User: The target is an HPt domain-containing protein from Planctomycetaceae.

Target sequence: MISTQNLEPVRSEYADDEDFAELLEMFAEEIPDRRQRLEAAFADQNIEEVKTLAHQLKGAGGGYGYPDLTVVAARLESACKELDSAAMQTHYEALHAYLARITH

Starting binder: MRALYNLLNDLLEKLFEIYMSDDFDNSKVINVVEDFFDVLSEFPEEEQRIGYKFLRDLIREFKEMRAQ

Predicted starting complex, target first:
């Protein structure tokens, strides 16, 4: 069954670590809420909140074993720091779409 | 590397207190872990990988200790 806008879900690099599984599940369960917060902040042009959310996802990506999440989130964070509107739009769209691929 | 050592020790102390507590709660673990990720993200990539492995090893060790 296809449950996302993107047809290929992303597995964590640590998906087979049984001791870490509970934390990974909690992270994945929070993703829809984080995605909605990011969407609302971007729609409100709340650049500081977008930057904060991107920074948190950058750290979480590395820690929870989603290196591509870290890459996309870092690009959005940098665009916010530079106040580069075109880059913010591009990287927001990429991050927003990527988050839909993290499922449990 | 000295800054990384201090960060890892802080993580260890905080997680030990949570895991050995009578009122253990995964939300407390999540709060500590995500604060750790935020700080670690500013370190060089090699040190980040050391930190991530250290965390996973700590989680495993403390869960084993708690289960006994």
């Amino acid at each position: 069954m296809i449950s996302t806008q993107n047809l290929e879900p992303v597995r964590s690099e640590y998906a087979d670590d049984e001791d870490f599984a509970e934390l990974l599940e909690m992270f994945a369960e929070e993703i829809p809420d984080r995605r909605q917060r990011l969407e609302a902040a971007f729609a409100d042009q709340n650049i500081e909140e977008v930057k904060t959310l991107a920074h948190q996802l950058k750290g979480a990506g590395g820690g929870y074993g989603y290196p591509d999440l870290t890459v996309v989130a870092a690009r959005l964070e940098s665009a916010c720091k530079e106040l580069d509107s075109a880059a913010m739009q591009t990287h927001y769209e990429a991050l927003h779409a990527y988050l839909a691929r993290i499922t449990h | 590397m000295r800054a990384l050592y201090n960060l890892l020790n802080d993580l260890l102390e905080k997680l030990f207190e949570i895991y050995m507590s009578d009122d253990f709660d995964n939300s407390k673990v999540i709060n500590v872990v995500e604060d750790f990720f935020d700080v670690l993200s500013e370190f060089p990539e090699e040190e980040q990988r050391i930190g991530y492995k250290f965390l996973r090893d700590l989680i495993r060790e403390f869960k084993e200790m708690r289960a006994q």

Expert: All structures and binding effects here are computed rather than measured, so they may be mistaken.

User: What does p.Glu34Tyr do to the binder?

Expert: This design is predicted to bind much more weakly. In helix 2, Glu34 forms a salt bridge with target Arg34 and a hydrogen bond with target Tyr64. Tyrosine loses both, lying against target Phe27, Arg34, Gln56, Leu57 and Ala60 while the binder repositions. The site seems to prefer an acid to a bulky ring.

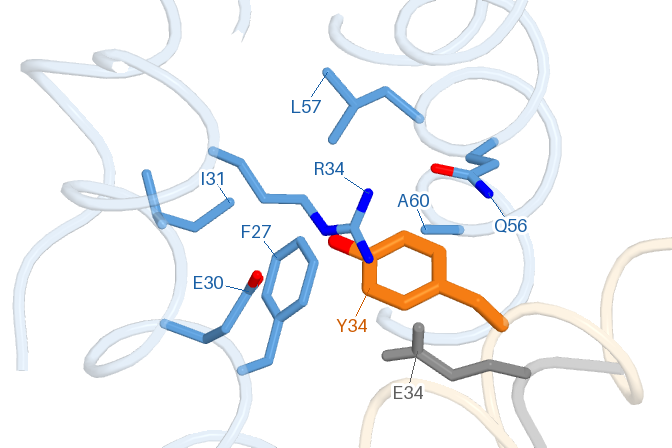
The p.Glu34Tyr site near target Phe27, Arg34, Gln56 and Ala60, with the old side chain gray, the new one orange and target residues blue. Dashes in these pictures mark polar contacts in a single prediction; the text counts only contacts that most of the models share.

User: And p.Lys63Arg, in helix 3?

Expert: Predicted binding is weaker. Like lysine, arginine touches target Asp19 and hydrogen-bonds to its backbone, and it adds salt bridges to target Asp19 and Glu22. However, binder Glu42 and Arg56 lose their salt bridges to target Lys58 and Asp17, which may offset the gain.

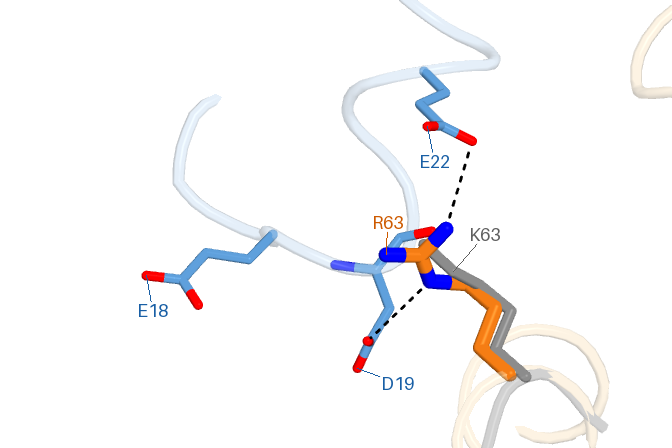
The p.Lys63Arg site with target Glu18, Asp19 and Glu22.

User: What about p.Lys63Asn?

Expert: It is expected to bind far more weakly. Asparagine hydrogen-bonds to target Asp19 but lacks lysine's charge and packing, and the same salt bridges disappear elsewhere. Lysine's combination of charge and shape may suit this acidic loop best.

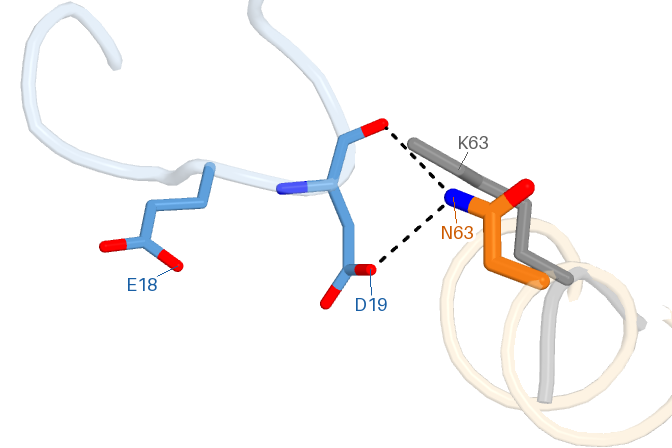
The p.Lys63Asn site beside target Glu18 and Asp19.

User: How does p.Asn26Leu fare?

Expert: The design is predicted to bind more tightly and becomes the current lead. In helix 2, Asn26 hydrogen-bonds to target Glu22 and touches target Met26. Leucine instead rests against Glu22, while binder Val33 gains contact with target Leu23. A nonpolar side chain plausibly suits the edge of this hydrophobic patch.

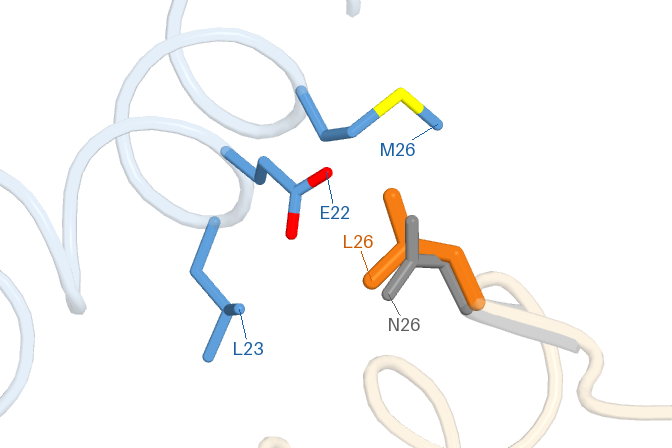
The p.Asn26Leu site with target Glu22, Leu23 and Met26.

User: With Leu26 in place, what does p.Ile30Leu do?

Expert: Modelled binding becomes much weaker. Ile30, in helix 2, touches target Leu23 and Met26, whereas leucine reaches only Met26. Binder Val33 also loses Leu23. The different branching may fit poorly among these particular neighbours.

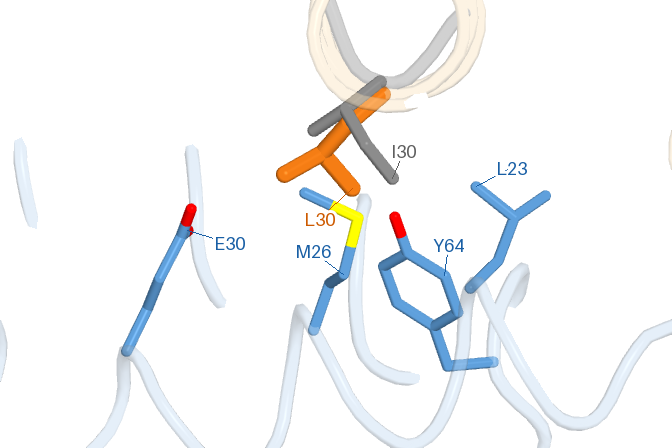
The p.Ile30Leu site with target Leu23, Met26, Glu30 and Tyr64.

User: What happens with p.Leu55Pro?

Expert: Much weaker binding is predicted. Leu55 rests against target Phe20, but with proline no reliable bound arrangement emerges. Proline lacks a backbone amide hydrogen and probably disrupts helix 3.

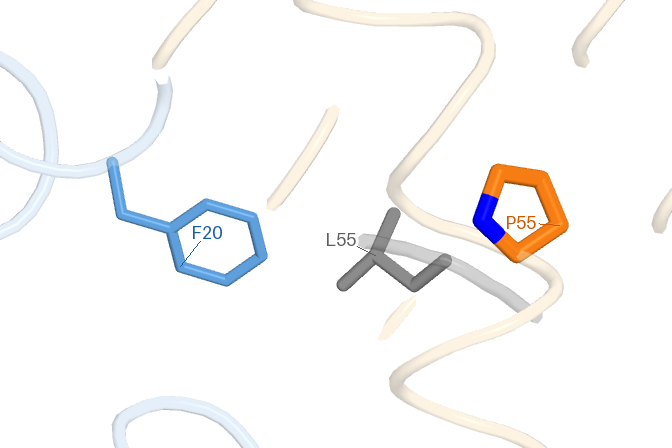
The p.Leu55Pro site next to target Phe20.

User: And p.Tyr52Lys?

Expert: This design is predicted to bind far more weakly than the current lead. Tyr52, in helix 3, lies over target Gly62 and Gly63, while lysine only grazes target Tyr14 and Gly63. The binder moves, and its Glu34 loses the hydrogen bond to target Tyr64. A long, flexible, positive side chain may settle poorly on this glycine surface.

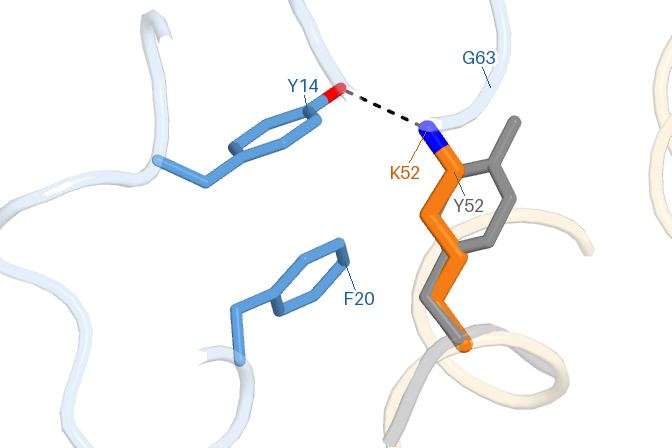
The p.Tyr52Lys site near target Tyr14, Phe20 and Gly63, with the old binder superimposed on the new pose.

User: What comes of p.Arg56Val?

Expert: Binding is expected to be much weaker. From helix 3, Arg56 hydrogen-bonds to target Tyr14 and lies against both it and target Phe20. The valine design has no dependable modelled placement, perhaps because valine lacks arginine's reach and polar tip.

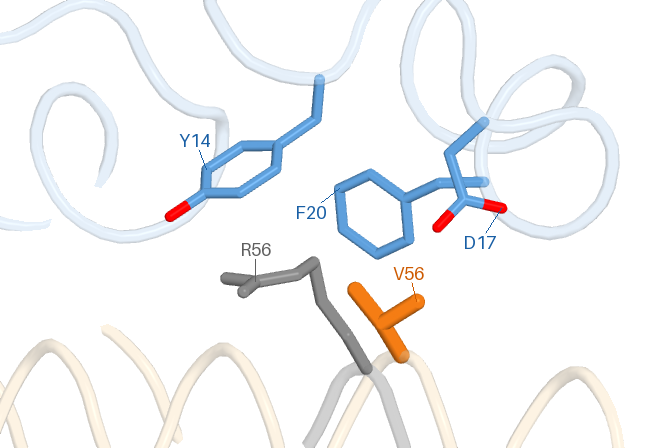
The p.Arg56Val site with target Tyr14, Asp17 and Phe20.

User: Back at binder position 55, what about p.Leu55Ala?

Expert: Predicted binding is about the same, so the current lead stays. Alanine gives up leucine's contact with target Phe20 and makes no consistent replacement. That contact appears dispensable, which suggests proline's problem lies in the backbone.

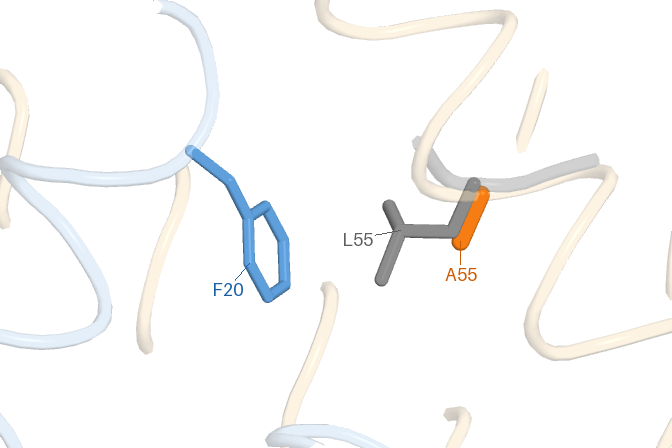
The p.Leu55Ala site beside target Phe20.

User: What if p.Val29Ala, p.Ile30Val, p.Tyr52Asp and p.Ile59Val come together?

Expert: The design is predicted to bind about as tightly as the current lead, and is not carried forward. In helix 2, Ala29 only brushes target Leu23, which Val29 contacts fully, and Val30 keeps target Met26 but loses Leu23. In helix 3, Val59 picks up Leu23, whereas Ile59 just skims target Asp19. Asp52 keeps target Gly63 but loses Gly62. Gains and losses may cancel, though the individual effects cannot be separated.

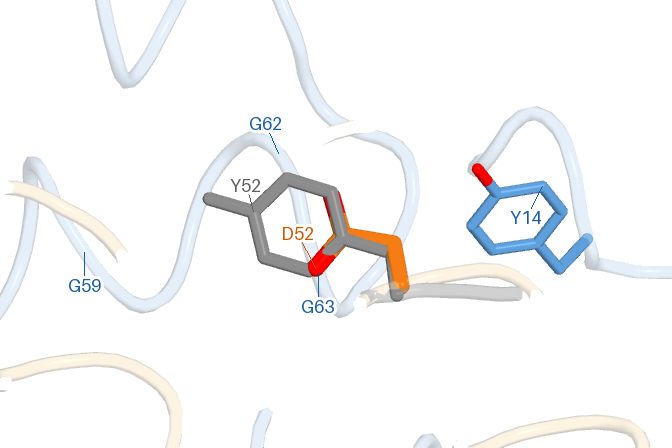
The p.Tyr52Asp site with target Tyr14, Gly59, Gly62 and Gly63.

User: How about p.Asp38His, in helix 2?

Expert: It is predicted to bind much more weakly. Both residues touch and hydrogen-bond to target His55, although the bond involves backbone only with aspartate. The contacts don't explain so large a drop.

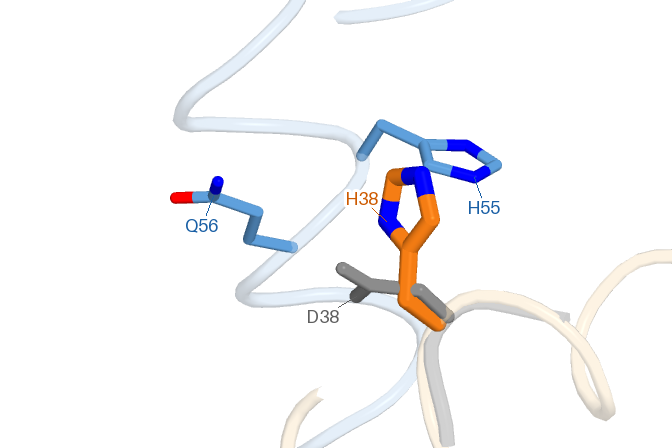
The p.Asp38His site with target His55 and Gln56.

User: What does p.Phe37Trp do?

Expert: Far weaker binding is the prediction. Phe37, in helix 2, covers target Gly59, Gly63 and Tyr64. Tryptophan keeps these and reaches target Phe20, but binder Leu55 loses Phe20 and binder Val33 loses target Leu23. The larger ring may crowd the middle of the interface.

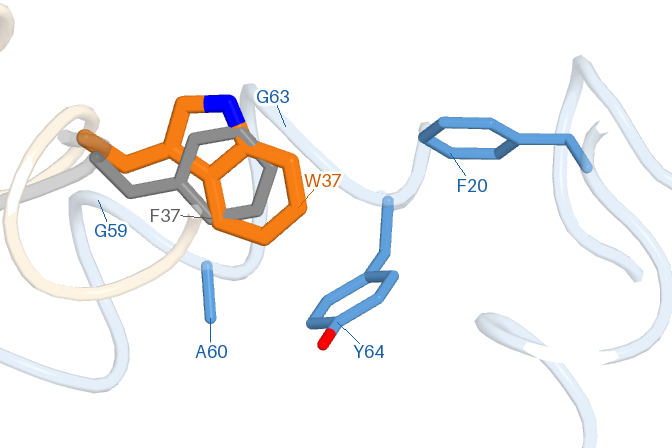
The p.Phe37Trp site with target Phe20, Gly59, Gly63 and Tyr64.

User: And p.Ile30Leu with p.Val33Ala, p.Glu42Asp and p.Tyr52Asn?

Expert: This combination is predicted to bind more tightly and is now the current lead. Leu30 keeps isoleucine's contacts with target Leu23 and Met26, while Ala33, also in helix 2, makes lighter contact with Leu23 than valine. Further along that helix, Asp42 only grazes target His55 and Lys58, giving up glutamate's salt bridge to Lys58 but also its closeness to the like-charged target Glu77. Asn52 replaces tyrosine's packing with a hydrogen bond to the backbone of target Gly62.

No single substitution can take the credit. Since p.Ile30Leu alone is strongly unfavorable, its effect seems to depend on context, perhaps on room left by Ala33.

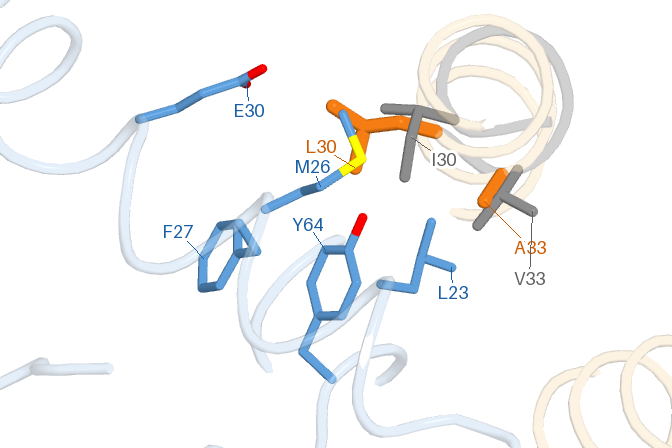
The p.Ile30Leu and p.Val33Ala sites with target Leu23, Met26, Phe27 and Tyr64.

User: On that background, what about p.Arg56Ile?

Expert: The design is expected to bind far more weakly. Isoleucine still touches target Tyr14 and Phe20 but cannot make arginine's hydrogen bond to Tyr14. Together with the valine result, this suggests that nonpolar contact alone is insufficient here.

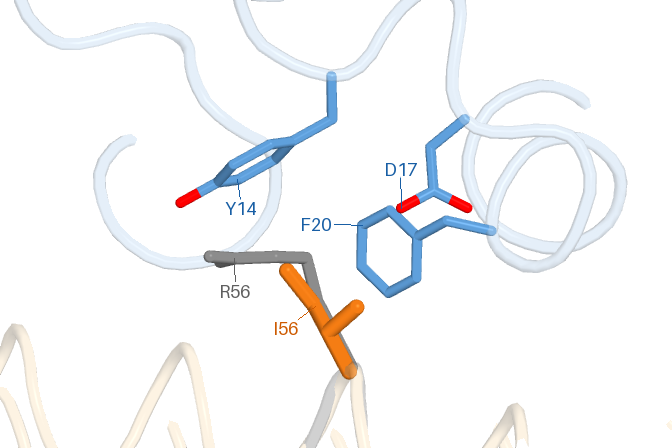
The p.Arg56Ile site with target Tyr14, Asp17 and Phe20.

User: What is the effect of p.Glu34Asp?

Expert: Tighter binding is predicted, making this the current lead. Aspartate keeps the salt bridge to target Arg34 and the hydrogen bond to target Tyr64, despite sitting near the negative target Glu30. It gives up glutamate's packing against Tyr64, which binder Leu30 now touches, and binder Leu26 gains target Leu23. The shorter acid may let helix 2 settle more snugly.

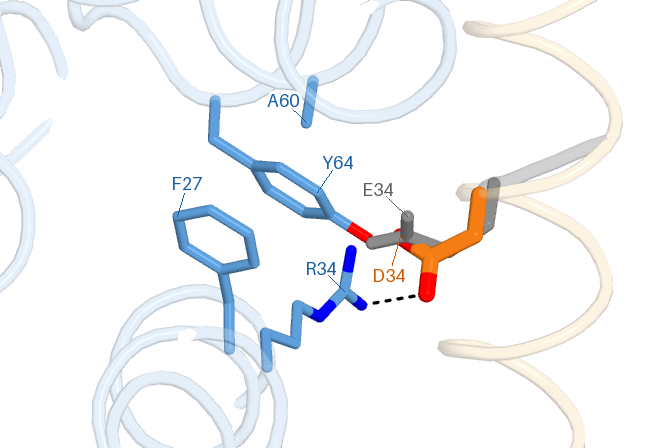
The p.Glu34Asp site with target Phe27, Arg34, Ala60 and Tyr64.

User: And p.Ser41Arg?

Expert: This design is predicted to bind much more weakly. Ser41, in helix 2, hydrogen-bonds to target His55. Arginine does too, and also presses against His55 and target Gly59, but binder Phe37, Asp38 and Leu55 lose contact with target Ala60, Gln56 and Phe20, respectively. Its bulk may displace its neighbours.

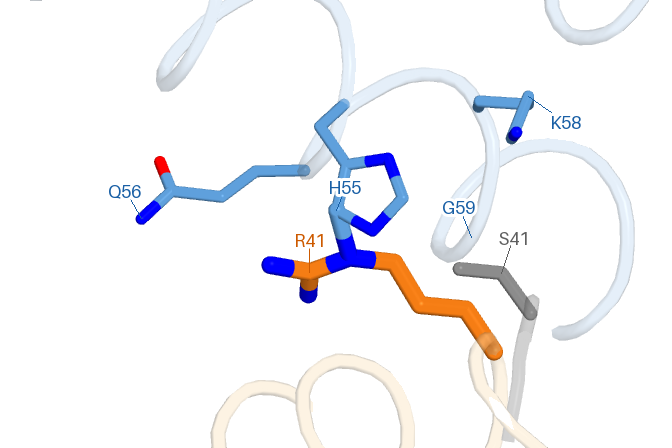
The p.Ser41Arg site with target His55, Gln56, Lys58 and Gly59.

User: Which design is best overall?

Expert: The one carrying p.Asn26Leu, p.Ile30Leu, p.Val33Ala, p.Glu34Asp, p.Glu42Asp and p.Tyr52Asn. It is predicted to bind much more tightly than the starting binder, and its interface is modelled with confidence.

Final binder: MRALYNLLNDLLEKLFEIYMSDDFDLSKVLNVADDFFDVLSDFPEEEQRIGNKFLRDLIREFKEMRAQ

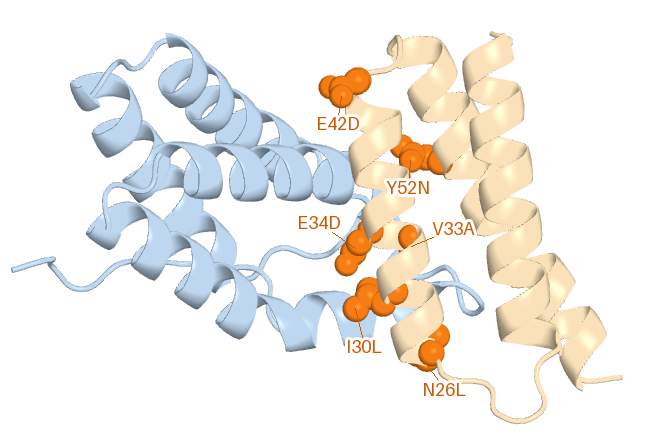
The whole final complex, with the target pale blue, the binder pale orange and side chains that differ from the start as orange spheres.

User: What does this target want from a binder?

Expert: In helix 2, the predictions favor nonpolar side chains at binder positions 26 and 30, against target Leu23 and Met26, with Leu30 favored only alongside its companion substitutions. They favor a short acid at 34, facing target Arg34 and Tyr64, and phenylalanine at 37, over target Gly59 and Gly63. Compact polar residues, binder Asp38, Ser41 and Asp42, hydrogen-bond to target His55.

In helix 3, they favor Arg56 against target Tyr14 and Phe20, and Lys63 beside target Asp19. Binder position 52 accepts tyrosine or, within the combinations tried, aspartate or asparagine, while 55 tolerates alanine.

The predictions argue against bulkier side chains at binder positions 34, 37, 38 and 41, lysine at 52, proline at 55, purely nonpolar residues at 56, and arginine or asparagine at 63. Added contacts often come at a neighbour's expense, so the fit of the whole surface appears to matter most.